Student: The target is the DprA winged helix domain-containing protein from the Terrabacteria group: MYIMLTKCEFGWTEDEMKRVKEDWRAGVPIEETAAALERPALEVFLLIVDLCERGILKERKGSIYGDKAKCG

The starting nanobody, numbered sequentially like the target, is: QVQLVESGGGLVQAGGSLRLSCAASGSISNVLAEGWYRQAPGKQRELVATIYSSGYTVYADSVKGRFTISRDNAKNTVYLQMNSLKPEDTAVYYCRHDERAYGRYYSYWGQGTQVTVSS

All structures and binding effects here are computed predictions, not laboratory measurements.

The first step is E99→Q in the binder's CDR3, with no reliable starting pose to show what E99 touches. Does this version bind better?

Tutor: No, predicted binding is on a par. Removing the charge leaves the pose unresolved, and the starting design stays.

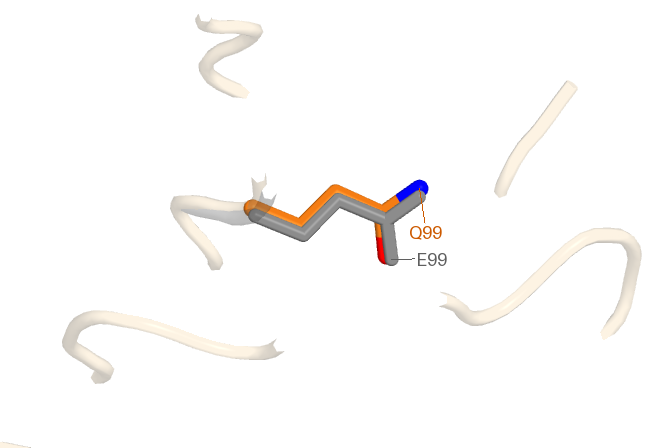
E99→Q, with the old side chain gray and the new one orange; target residues, blue in close-ups, are too distant to appear. Dashes in these pictures mark polar contacts in a single prediction; the text counts only contacts that most of the models share.

Student: Y52 in CDR2 has no assignable contacts either. Does Y52→D improve affinity?

Tutor: No, predicted affinity is steady. With neither version convincingly placed, this says little about the position. Y52 stays.

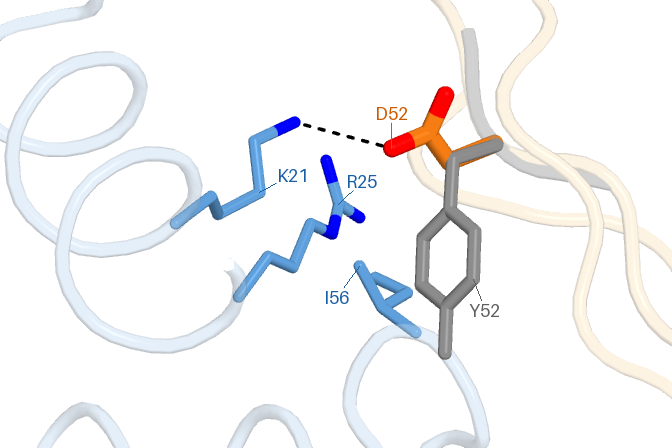
Y52→D, with the old binder laid onto the new pose, beside target K21, R25 and I56.

Student: Verdict on R96→K with Y106→V, in CDR3, where the old contacts are also unknown?

Tutor: Beneficial in the prediction, and both are carried forward. A pose emerges in which V106 grazes target D15 and K96 lies near target R19, a like charge. These contacts don't explain the gain, and neither mutation can be credited alone.

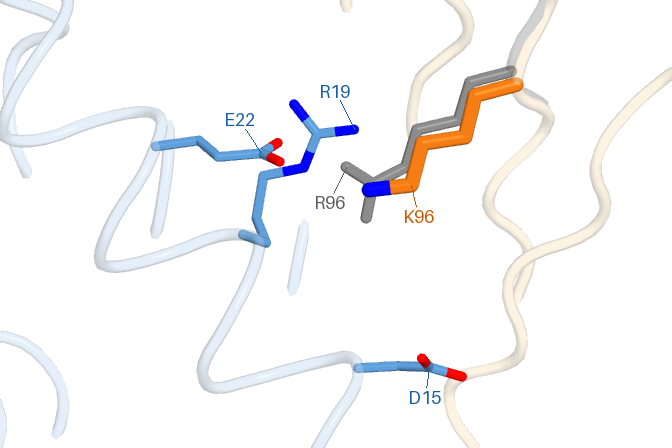
R96→K with target D15, R19 and E22.

Student: Y52 now hydrogen-bonds to target D23 and rests against D23, V28 and A36. Is binding gained or reduced with Y52→N?

Tutor: Predicted binding is greatly reduced, and the pose becomes uncertain. Asparagine can form hydrogen bonds, but probably lacks the reach and broad surface of the tyrosine ring. Y52 is kept.

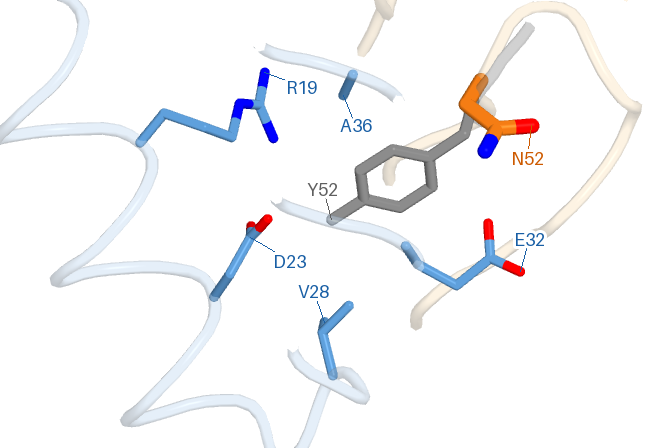
Y52→N, laid onto the earlier pose, with target R19, D23, V28 and A36.

Student: In CDR3, R100 forms salt bridges with target E16 and E38, leans on E38 and hydrogen-bonds to the L37 backbone. S107 touches target D15. Is R100→K with S107→R predicted to improve on the best design so far?

Tutor: No, it is a predicted setback with no dependable pose, so both are dropped. Lysine keeps the charge but may not reproduce arginine's spread of hydrogen bonds, or R107 may be too bulky.

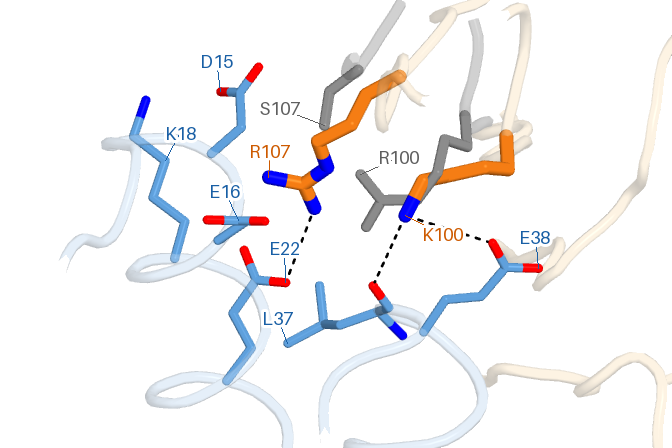
R100→K and S107→R with target D15, E16, L37 and E38.

Student: A33 in CDR1 just brushes target R19. Compared with the best design so far, does A33→D improve binding?

Tutor: No, predicted binding declines sharply, and the binder has no clear placement. An acid beside arginine looks attractive, but there may be too little room or water here for a carboxylate. A33 stays.

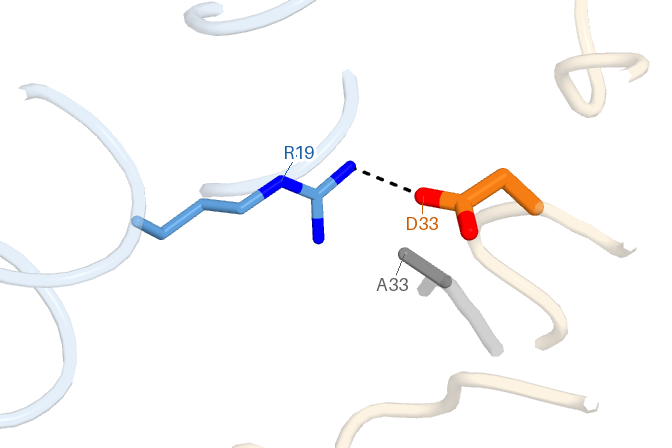
A33→D with target R19.

Student: T50 in CDR2 grazes target R19, K96 sits near that same arginine, and R100 holds target E16, L37 and E38. Do T50→Q, K96→Q and R100→Y together improve affinity?

Tutor: No, computed affinity drops steeply, the pose is unresolved, and none is kept. Losing R100's salt bridges could outweigh any relief of repulsion at position 96, though the three effects can't be separated.

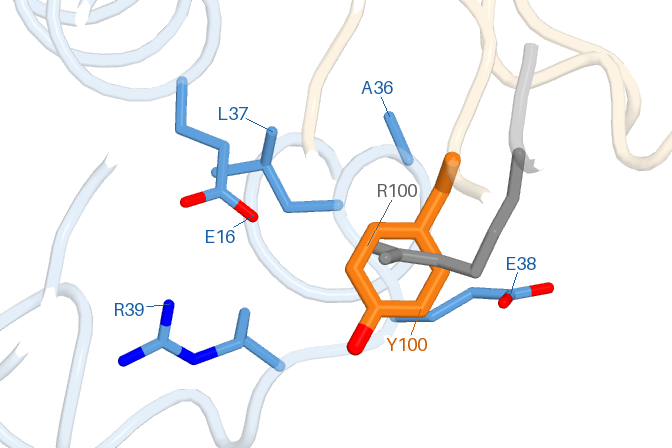
R100→Y, laid onto the earlier pose, with target E16, L37 and E38.

Student: Y105 in CDR3 lies against target D15, E16 and L37 and hydrogen-bonds to R19, which the binder's A33 brushes. Verdict on A33→E with Y105→L?

Tutor: Strongly detrimental in the prediction, with no trustworthy pose, so both are discarded. Leucine cannot make tyrosine's hydrogen bond, and glutamate puts an acid at position 33 again. Either could be responsible.

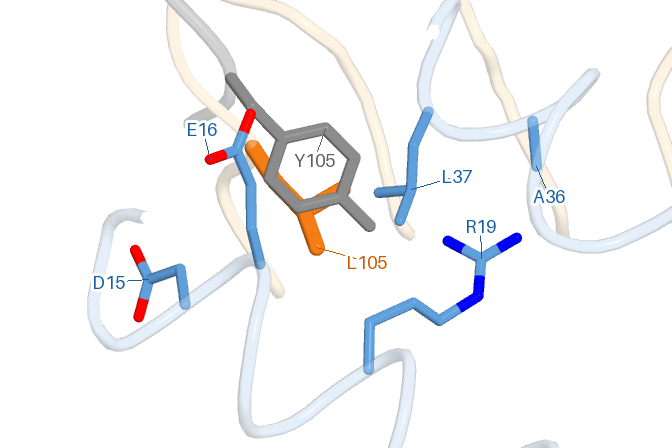
Y105→L with target D15, E16, R19 and L37.

Student: T50 has only that light touch on target R19. Is binding gained or reduced with T50→V?

Tutor: Neither; predicted binding is about unchanged, so T50 stays. The similarly shaped valine grazes R19 too, suggesting that the hydroxyl matters little. A salt bridge appears between binder K64 and target D67, without evident benefit.

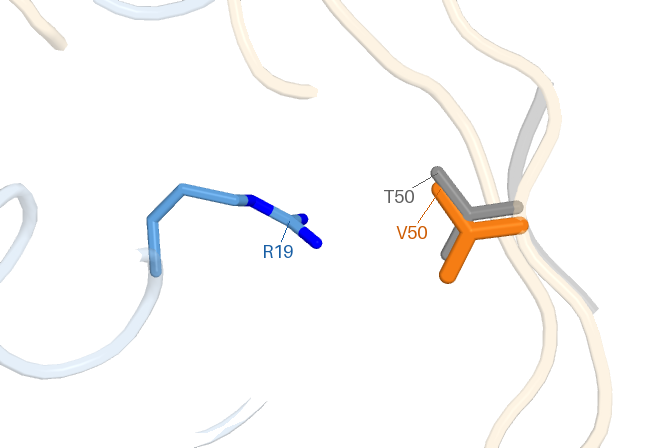
T50→V with target R19.

Student: Y56 in CDR2 rests on target P29 and E32, and S107 on target D15. Is Y56→S with S107→E expected to be an improvement?

Tutor: No, it is a large predicted setback that leaves the pose in doubt, and neither is retained. Serine may give up the ring's packing, while E107 may be repelled by target D15.

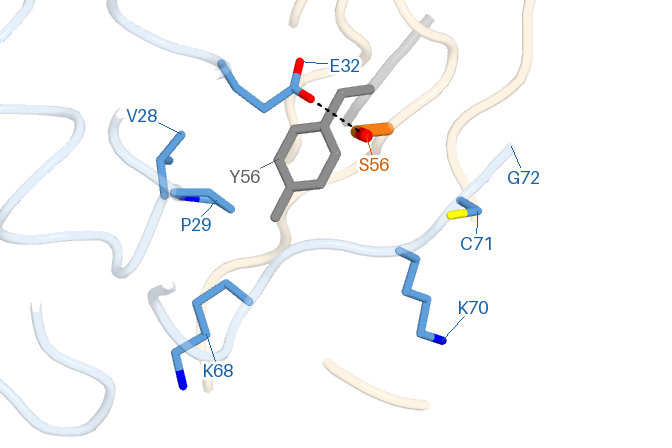
Y56→S with target V28, P29, E32 and K68.

Student: L32 in CDR1 contacts target A36 and E38, Y56 covers target P29 and E32, and Y105 meets target D15, E16, R19 and L37. Does a version with L32→I, Y56→F and Y105→R bind better?

Tutor: No, modelled binding declines greatly, with no settled pose, and all three are dropped. Y105→R is the most drastic change and might set a positive charge against target R19, but the subtler two could also contribute.

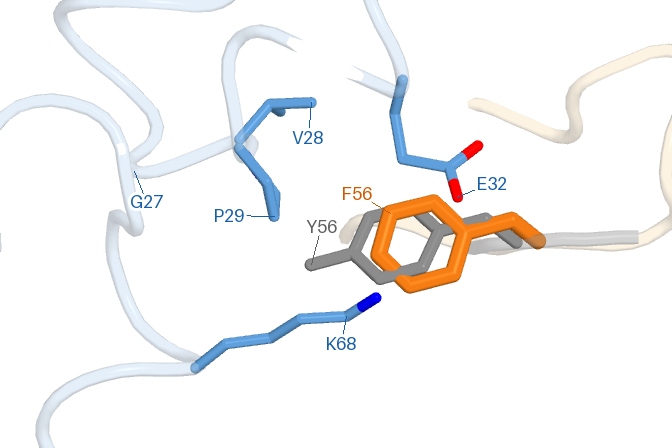
Y56→F, laid onto the earlier pose, with target V28, P29, E32 and K68.

Student: Does A33→E alone, replacing the alanine that skims target R19, improve affinity?

Tutor: No, predicted affinity drops sharply and the pose is again unreliable, so alanine remains. Both acids fare badly on their own, which suggests a tight spot, although size and charge aren't tested separately.

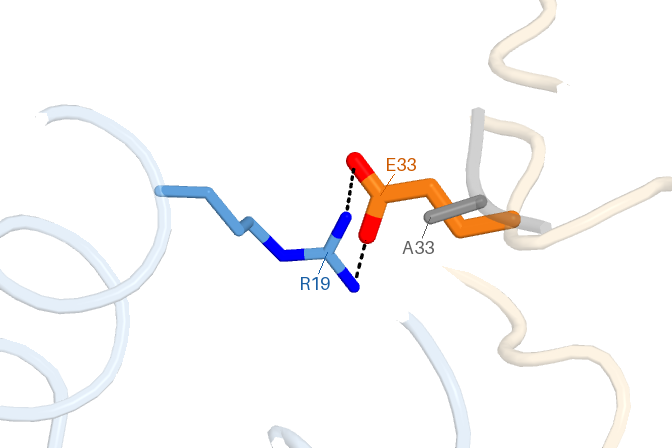
A33→E with target R19.

Student: Verdict on L32→K, where the leucine lies against target A36 and E38?

Tutor: Strongly beneficial in the prediction, and it is carried forward. K32 keeps both contacts and adds a salt bridge to E38. Its carbon chain probably stands in for leucine while its charged tip pairs with the acid. Elsewhere, binder Y52 trades contact with target A36 for E32, and binder S107 gains a backbone hydrogen bond to target D15.

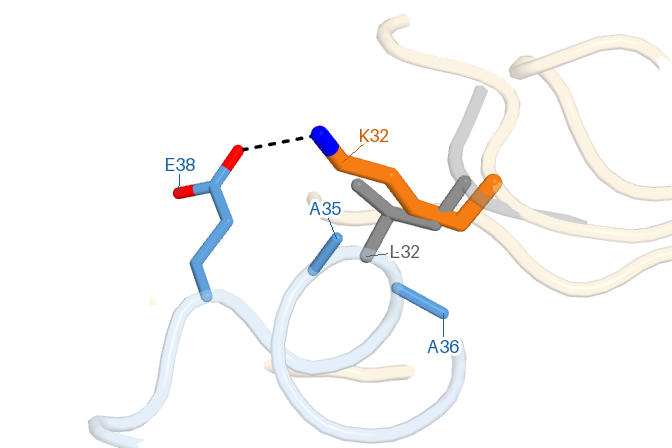
L32→K with target A35, A36 and E38.

Student: In CDR1, N30 hydrogen-bonds to target E38. Neither binder V31 nor T57 in CDR2 makes a lasting target contact. Is binding gained or reduced with N30→D, V31→T and T57→I?

Tutor: Gained, by prediction, and all three are kept. Yet D30 places a negative charge near target E38, and T31 and I57 still have no consistent target partner. The contacts don't account for this result.

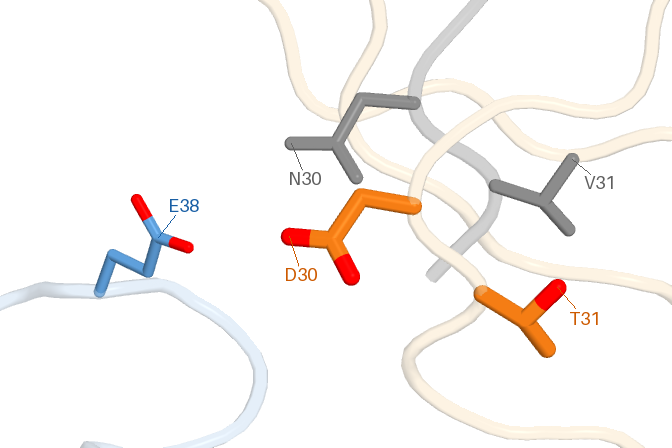
N30→D and V31→T with target E38.

Student: K96 remains near target R19, while R100 bridges to target E38 and bonds to the L37 backbone. Is K96→E with R100→H predicted to beat the best design so far?

Tutor: No, it is predicted to be far worse, with no clear pose, so neither stays. Histidine is shorter and mostly neutral, and probably loses the salt bridge. E96 might attract target R19, but could also be repelled by the target's nearby acids.

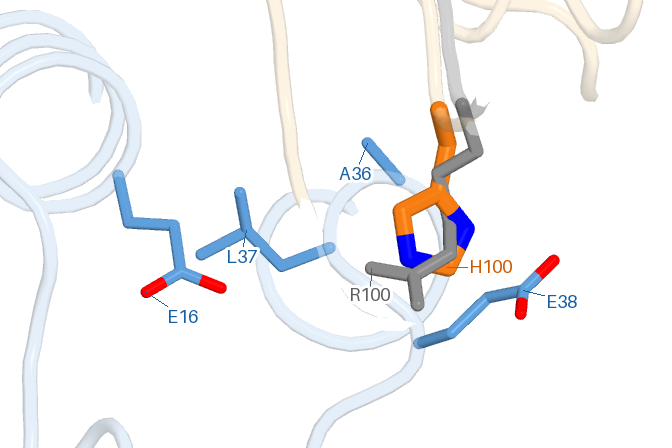
R100→H, laid onto the earlier pose, with target E16, L37 and E38.

Student: V58 in CDR2 sits against target A26 and V28. Y105 now touches target D15, E16, R19, A36 and L37, still hydrogen-bonding to R19. Does V58→I with Y105→R improve binding?

Tutor: No, predicted binding declines steeply, the placement is uncertain, and both are dropped. Arginine may be a poor substitute for a ring lying against another arginine, though isoleucine's extra carbon could also crowd its patch.

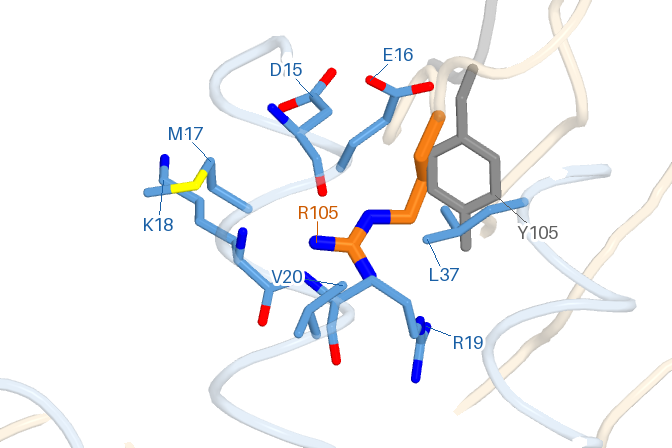
Y105→R, laid onto the earlier pose, with target D15, E16, R19 and L37.

Student: Y52 now hydrogen-bonds to target R19 and D23 and nestles against both, plus V28. Does Y52→E improve affinity?

Tutor: No, expected affinity drops heavily, without a reliable pose, and Y52 stays. As with asparagine, losing the ring probably costs packing, and target D23 may also repel glutamate. The earlier Y52→D presumably makes no difference because the starting design has no defined interface to lose.

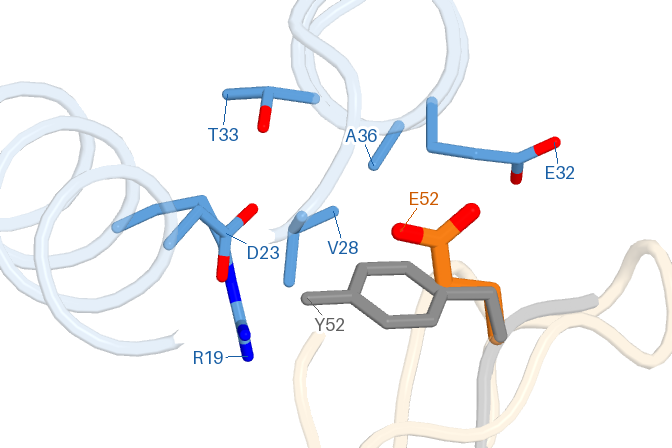
Y52→E, laid onto the earlier pose, with target R19, D23 and V28.

Student: K32 lies along target A36 and E38, with a salt bridge to the latter. Verdict on K32→L?

Tutor: Strongly detrimental in the prediction, so lysine stays. Leucine touches both residues but cannot form the bridge. Binder Y52 regains target A36, while Y105 loses its packing against target R19 and A36, and S107 its backbone bond to target D15. The swap in both directions suggests that the charge pair helps seat the wider interface.

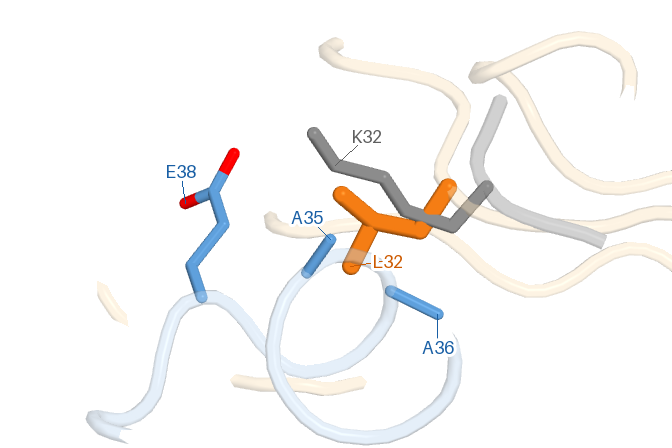
K32→L with target A35, A36 and E38.

Student: A33 lightly touches target R19, while Y105 bonds to that arginine and also covers target D15, E16, A36 and L37. Is binding gained or reduced with A33→D and Y105→M?

Tutor: Predicted binding is greatly reduced, the pose is unclear, and neither is kept. A33→D is already damaging alone in an earlier design, so the cost of methionine is unknown.

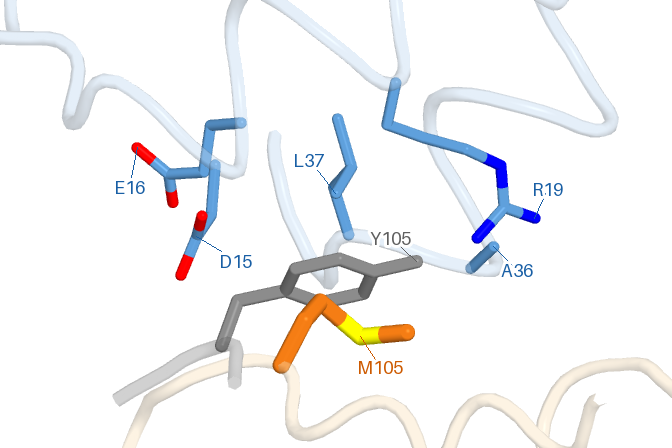
Y105→M with target D15, E16, R19, A36 and L37.

Student: Which design is best overall?

Tutor: The one carrying N30→D, V31→T, L32→K, T57→I, R96→K and Y106→V. It is predicted to bind far better than the start, with moderate confidence in its interface. Its sequence is: QVQLVESGGGLVQAGGSLRLSCAASGSISDTKAEGWYRQAPGKQRELVATIYSSGYIVYADSVKGRFTISRDNAKNTVYLQMNSLKPEDTAVYYCKHDERAYGRYVSYWGQGTQVTVSS

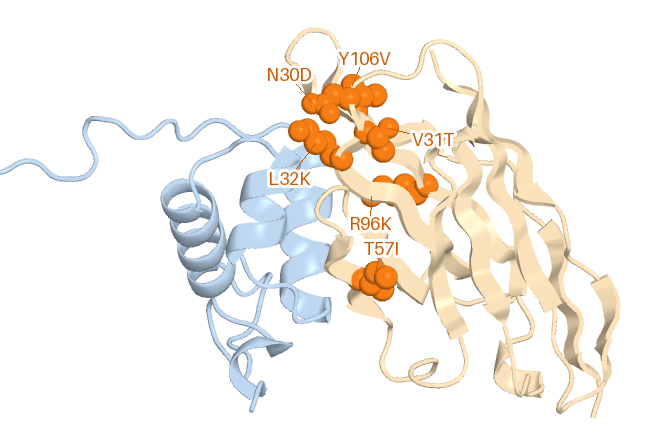
The final complex, with the target pale blue, the binder pale orange and side chains that differ from the start as orange spheres.

Student: What does this target want from a binder?

Tutor: The predictions favor long, positive side chains at target E38. Binder K32 has the clearest support, and R100 engages the same acid and the L37 backbone. They also favor tyrosines that both pack and hydrogen-bond around target R19: binder Y52 toward target D23 and V28, and binder Y105 toward target D15, E16 and L37. Binder Y56 and V58 supply a ring and a compact nonpolar group for the patch around target A26, V28 and P29. The case for Y56, V58, R100 and Y105 is less direct, since they change only alongside other mutations.

Untested polar contacts complete the modelled interface: binder D98 with target R19, framework Y37 with target E22, and S54 with target E32. Position 50 accepts either threonine or valine.

The predictions argue against acids at binder position 33, giving up the ring at 52, or returning to leucine at 32. A nearby opposite charge is not enough by itself: the pairing favored at position 32 adds a salt bridge while preserving the packing already there.